Student: The target is the flagellar protein FlgN from Oscillospiraceae.

Target sequence: MEQLFRSYLELLRSIVSNLERLTKLVHRKIEVAQTDDLEALHEILNEEQALALAFRGQEQKRLNLLQELGLSEVPLGQLAAYFPAEMKDAVRQTAAELTEQYRAYRNGAQVARGILEHNLREVDRVLAALNADSTGSSAPVPQAPSAKTDFRV

Starting minibinder: MEEREEELEELLEELDSLEEEYEELFEEVSSSGDGDDVDEVRLAFSLAKAMIFDEVFEYILKYIFGSV

The two are predicted to dock like this:
Amino acid sequence: MEQLFRSYLELLRSIVSNLERLTKLVHRKIEVAQTDDLEALHEILNEEQALALAFRGQEQKRLNLLQELGLSEVPLGQLAAYFPAEMKDAVRQTAAELTEQYRAYRNGAQVARGILEHNLREVDRVLAALNADSTGSSAPVPQAPSAKTDFRV
Amino acid sequence: MEEREEELEELLEELDSLEEEYEELFEEVSSSGDGDDVDEVRLAFSLAKAMIFDEVFEYILKYIFGSV
């Protein structure tokens, strides 16, 4: 039981670390998207793929540990109440840090989305104009993914 | 949970589908021999992939913090 609590705290700390990495990557993505640097963008995409796999694994571990602790219904901000007394301050600090880093990520991701959508529309416009010069119409059509995907209603 | 895994799998499948579309268009444009068009196709698909990854991260992270 106490080892499960320690494992959960260590996992939260690793999630904070990866979220800091993601936030820096988002800011770099904004800069690279504005310069059309394809090689740098490719490197960013490779790192995003690695981070996505890492977060997916970390979240699964987080849910499994909460299940083993019997705390699956407890929100992140309330978990410290259930931890051993000597760990409560560390859990509170780590949860606060995680929340702050998530807010920083969300702010950066909102900016990145606007810039990426704009740049994609400009590239599509150029490609459509090039096709109109030669034949009339055929858009290469990578479409920006919908933010409102209908996975489940 | 199982519902969350299905929604994430659908986003990852969308990413795979985008890769397939890219490869088809890249082959078509490359055979025409215009390097500027090839670069524009690469840029468009890279930007689209970057946007899908933003959705993947937002999806994964929102379950840690919950949504209203």

Every structure and binding outcome here comes from computation rather than experiment.

The first mutant carries F57Y and Y63R. Binder F57 sits among target L22, E48, L51, A52 and F55, while Y63 grazes target E59 and R62. What happens?

Tutor: Predicted binding is essentially unchanged, so the starting design stays the current lead. Y57 keeps the ring's contacts, adds target Y105 and hydrogen-bonds to the E48 backbone, while R63 remains peripheral. The site seems to tolerate either aromatic ring.

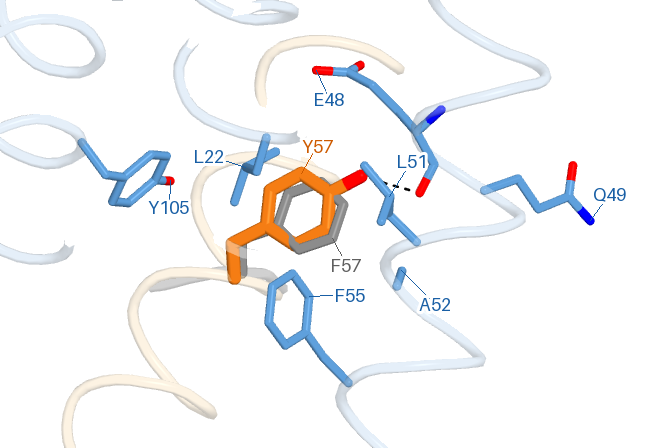
F57Y beside target L22, E48, F55 and Y105, with the old side chain gray, the new one orange and target residues blue. Here and below, any dashes link polar atoms that lie close in one sampled model; the text counts only contacts that most of the models share.

Student: What about D37E, A48G, I52F and I60K? Binder D37 touches target L130, A48 skims target L120 and P142, I52 has no stable partner, and I60 rests on target F55.

Tutor: This mutant ranks far worse, with no reliable binding arrangement predicted. Glycine may loosen the second helix, or lysine may be repelled by target R56, but the four effects cannot be separated.

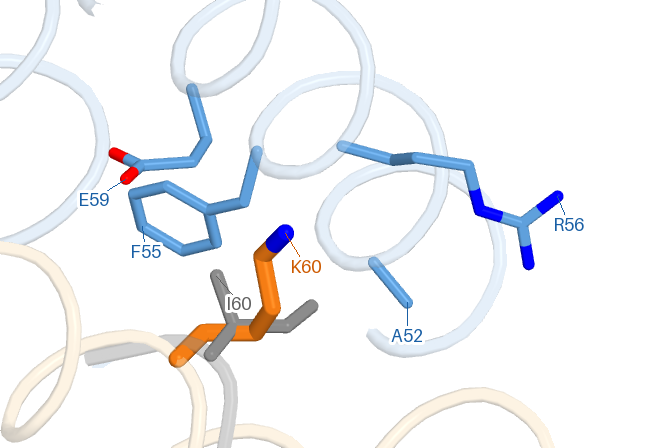
I60K with target A52, F55, R56 and E59.

Student: And M51F with Y63I? Binder M51 lies against target L116, E117, A144 and P145, and Y63 makes only glancing contact.

Tutor: Predicted binding is improved, making this the current lead. F51 meets target L116, E117 and L120, and I63 leans on target E59. A broad ring plausibly suits those leucines, though the binder also shifts and either mutation could be responsible.

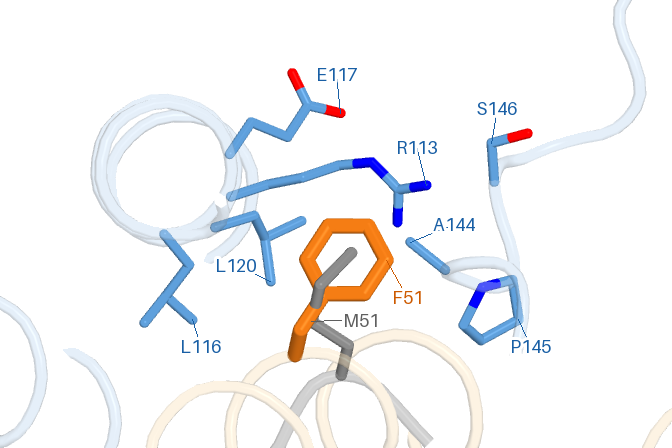
M51F with target L116, E117, L120 and P145.

Student: How do L11A and L43N fare? Binder L11 has no lasting target contact, and L43 touches target D36 and L38.

Tutor: Predicted binding is sharply reduced. N43 retains only target L38, and binder R42 and S46 lose contacts too. Asparagine probably suits this greasy patch poorly and favors a helix less, while L11A might weaken the binder's own fold.

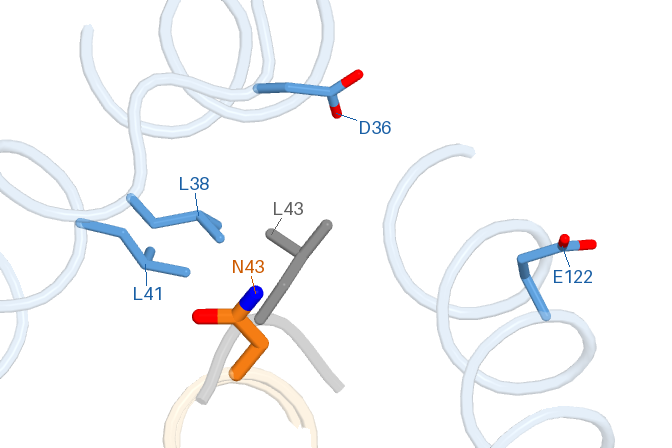
L43N with target D36, L38 and L41.

Student: What of E40N and I60Q? Binder E40 brushes target V126, and I60 contacts target A52 and F55.

Tutor: The pair ranks better and is carried forward. N40 settles against target V126, and Q60 hydrogen-bonds to the backbone of target A52. That bond may help, as may removing a charge beside the valine.

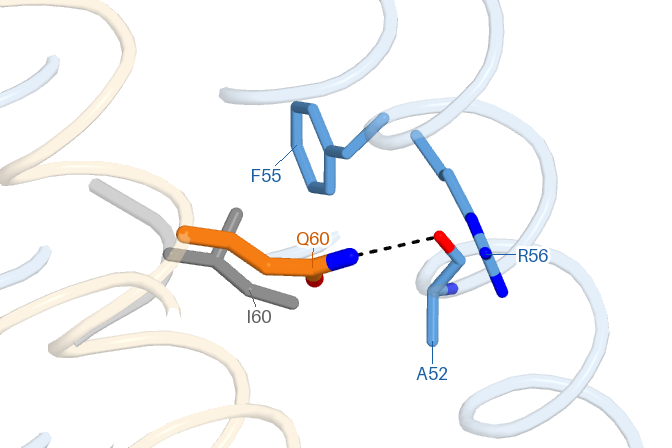
I60Q with target A52, F55 and R56.

Student: Next come E21S, L43Q, I63R and F65W. Binder E21 has no regular partner, L43 touches target D36 and L38, I63 touches target E59, and F65 nestles among target L19, L76, L98 and Y102.

Tutor: These are predicted to weaken binding. Yet S21 reaches target P142, Q43 hydrogen-bonds to the target T35 backbone, R63 forms a salt bridge with target E59, and W65 hydrogen-bonds to target T99. The binder shifts and W65 loses target L19, so the new polar bonds may not repay the disturbed packing.

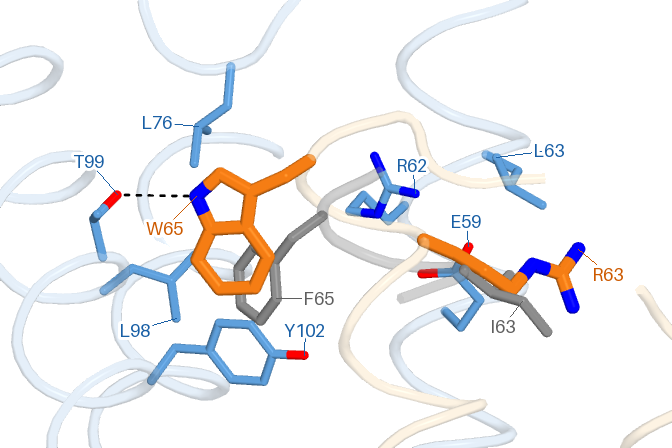
F65W and I63R with target E59, R62, L76, L98, T99 and Y102.

Student: What about A50R and E58P? Binder A50 touches target L116 and has a backbone hydrogen bond with target K29. Binder E58 forms salt bridges with target R106 and R113.

Tutor: The mutant ranks far worse, and no dependable complex emerges. Arginine probably crowds a tight spot beside the positive K29, while proline removes the salt bridges and likely breaks the helix. Either could suffice.

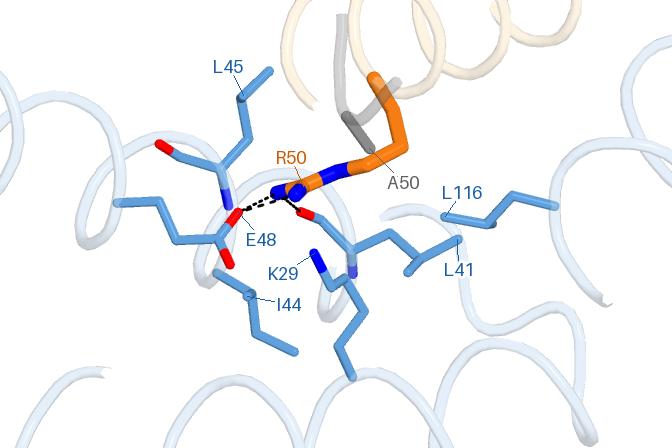
A50R with target K29, L41, L45 and L116.

Student: And L43I with L47A? Binder L43 contacts target D36 and L38, and L47 contacts target A33, L41 and N119.

Tutor: Predicted binding holds about level, so the current lead stays. I43 packs against target L38 and V123, while A47 only skims target L116 and L120. The binder shifts and gains contacts through its first helix, perhaps offsetting the lost leucine.

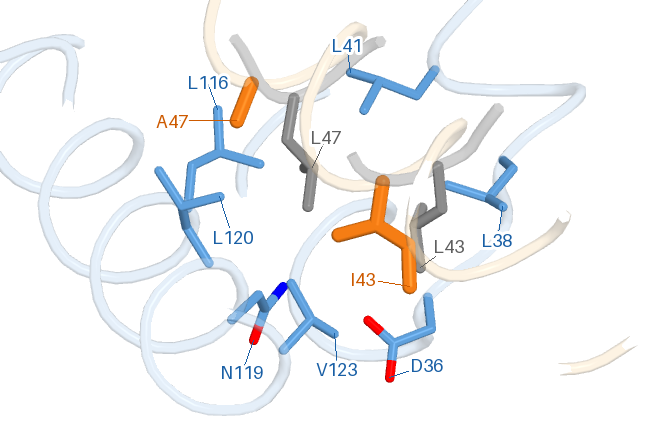
L47A and L43I with target L38, L41, L116, L120 and V123.

Student: How about F51V, I52H, E58Q and Q60Y? Binder F51 covers target L116, E117 and L120, and I52 has no steady contact. Binder E58 pairs with target R106 and R113, and Q60 bonds to the target A52 backbone.

Tutor: Predicted binding is reduced. V51 loses target L120, H52 finds no partner, and Q58 trades its salt bridges for contact with target Y105. Y60 lies on target F55 and E59 without the backbone bond. Any of these losses could contribute.

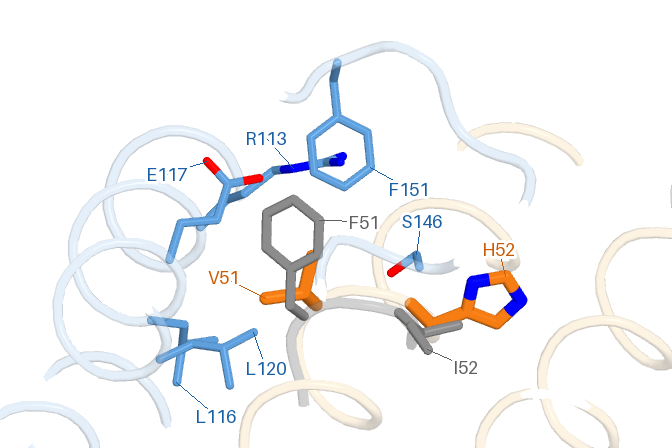
F51V and I52H with target R113, L116, E117 and L120.

Student: What do E2S and A44R do? Binder E2 has no persistent target contact, and A44 touches target V123.

Tutor: They are predicted to strengthen binding, and this becomes the current lead. R44 stretches along target L120, V123, L127 and P142 and forms a salt bridge with D124. Its long stem suits the nonpolar surface and its tip the acid. Since S2 gains no contact, R44 is the likelier cause, though it is not tested alone.

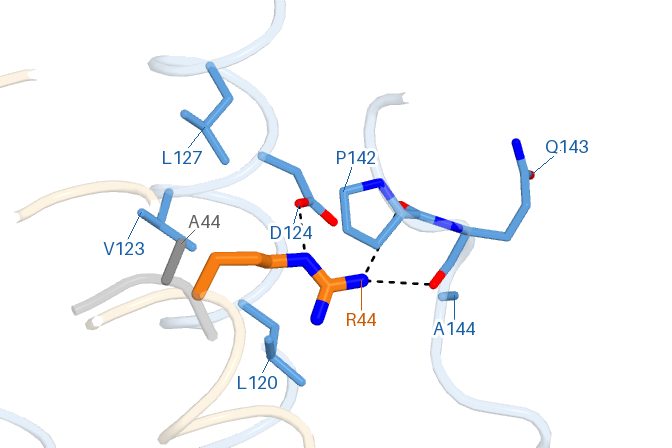
A44R with target L120, V123, D124, L127 and P142.

Student: And F53L with F57L? Binder F53 lies on target L45, E48, Q49 and A52, and F57 on target L22, E48, L51, A52 and F55.

Tutor: That mutant ranks worse. L53 loses target E48 and A52, and L57 loses target L51. Leucine is still hydrophobic, but probably fills these spaces less fully than a ring.

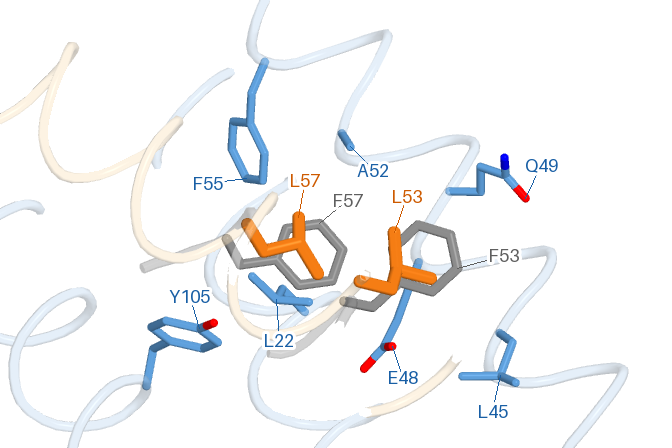
F57L and F53L with target L22, L45, E48, A52 and F55.

Student: What about D36E, D37L, D39Y and F65I? Binder D36 has no steady partner, D37 grazes target L130, D39 touches target L38, and F65 contacts target L19, L76, L98 and Y102.

Tutor: Predicted binding is improved, and all four are kept. Binder E36 reaches target L130, L37 brushes target L127 and L130, and Y39 lies on target L38 while hydrogen-bonding to the target D36 backbone. I65 retains only target L98 and Y102. Shedding negative charge beside leucines may explain the gain, but no mutation is isolated.

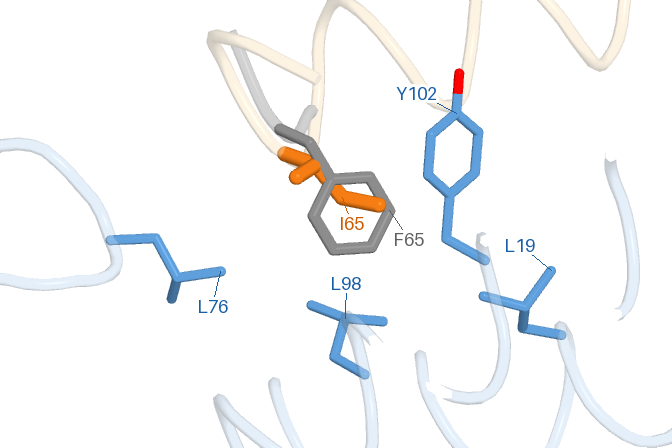
F65I with target L19, L76, L98 and Y102.

Student: Now take E21K, E58D, Y59Q and I64A. Binder E21 skims target V141 to Q143, and Y59 skims target K148. Binder E58 bonds with target Y102 and R106, and I64 packs against target I15, F55 and E59.

Tutor: Predicted binding is about unchanged, leaving the current lead in place. K21 and Q59 have no stable contacts, and A64 only grazes the target. D58 switches to target Y105 and R113, so keeping an acid may preserve the attraction. The contacts do not explain why shrinking I64 costs so little.

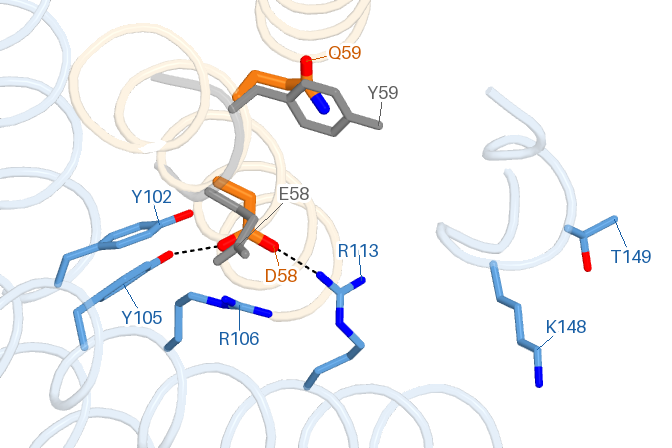
E58D and Y59Q with target Y102, Y105, R106, R113 and K148.

Student: What of I52W and Q60W? Binder I52 still lacks a partner, while Q60 touches target F55 and bonds to the target A52 backbone.

Tutor: The pair ranks worse. W52 gains no contact. W60 reaches target I15, F55 and E59, hydrogen-bonding to E59, but the A52 bond disappears and binder L61 loses target F55. As with tyrosine here, a bulky ring may displace its neighbors.

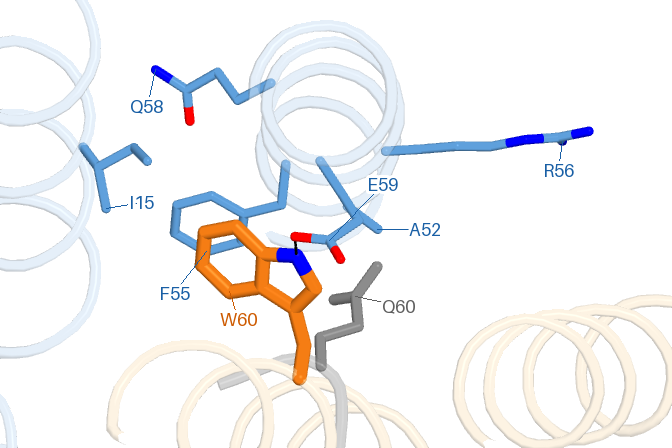
Q60W with target I15, A52, F55 and E59.

Student: How do F57L and V68N fare? Binder F57 is surrounded by target L22, E48, L51, A52, F55 and Y105, and V68 touches target Y102.

Tutor: Predicted binding is greatly reduced. L57 loses target L51 and Y105, N68 makes no steady contact, and binder A50 and F53 lose interactions too. An underfilled pocket may unsettle this stretch of helix.

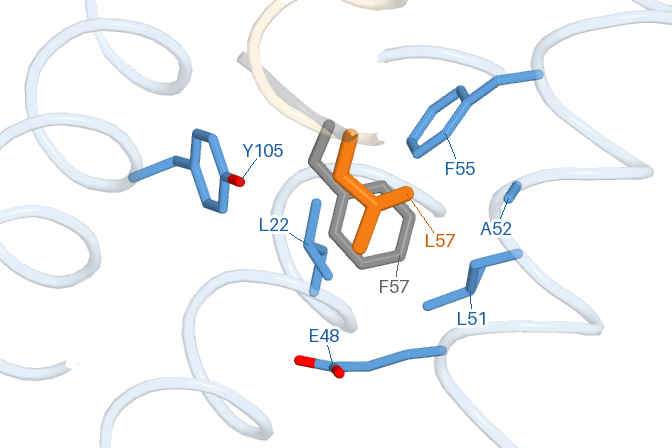
F57L with target L22, L51, F55 and Y105.

Student: And L43M with V68N? Binder L43 contacts target D36, L38 and V123, and V68 rests on target Y102.

Tutor: This ranks about the same as the current lead, which stays. M43 keeps target D36 and L38, and N68 again loses its contact. Since V68N is tolerated here, F57L probably caused the previous drop.

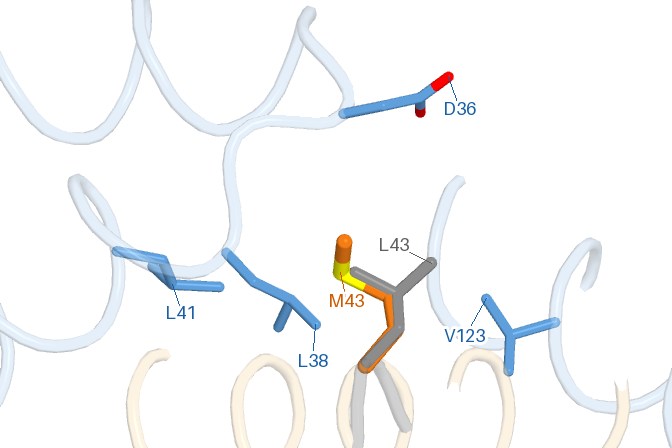
L43M with target D36, L38, L41 and V123.

Student: Which design is best overall, and what does this target want?

Tutor: The best carries E2S, D36E, D37L, D39Y, E40N, A44R, M51F, I60Q, Y63I and F65I, and it ranks far better than the start.

Final sequence: MSEREEELEELLEELDSLEEEYEELFEEVSSSGDGELVYNVRLRFSLAKAFIFDEVFEYQLKIIIGSV

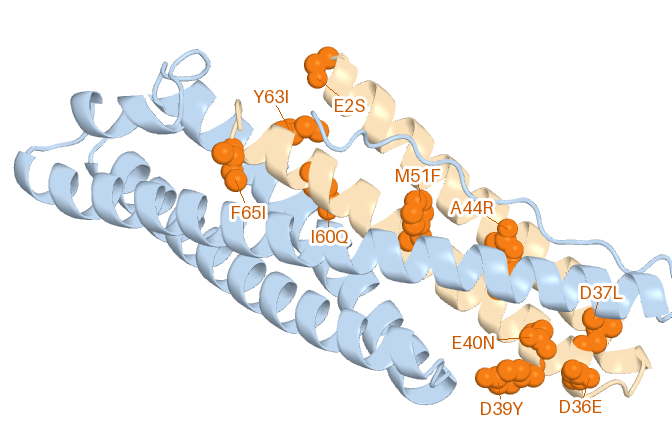
The final complex, with the target pale blue, the binder pale orange and side chains that differ from the start as orange spheres.

Tutor: The predictions favor a second helix that lays hydrophobic side chains along the target's helices. The clearest preference is an aromatic ring at binder 57, in the pocket around target L22, L51 and F55. Binder F51, F53 and L61 extend that packing, and position 43 accepts leucine, isoleucine or methionine.

Polar groups appear most useful with a matching partner: arginine at binder 44 for target D124, an acid at 58 for target R106 or R113, and glutamine at 60 for the target A52 backbone. Less negative charge around binder 37 to 40 also accompanies better rankings.

The predictions disfavor leucine at binder 57. More tentatively, because these mutations come in groups, they argue against polar amides at 43, arginine at 50, large rings at 60, and glycine or proline within this helix.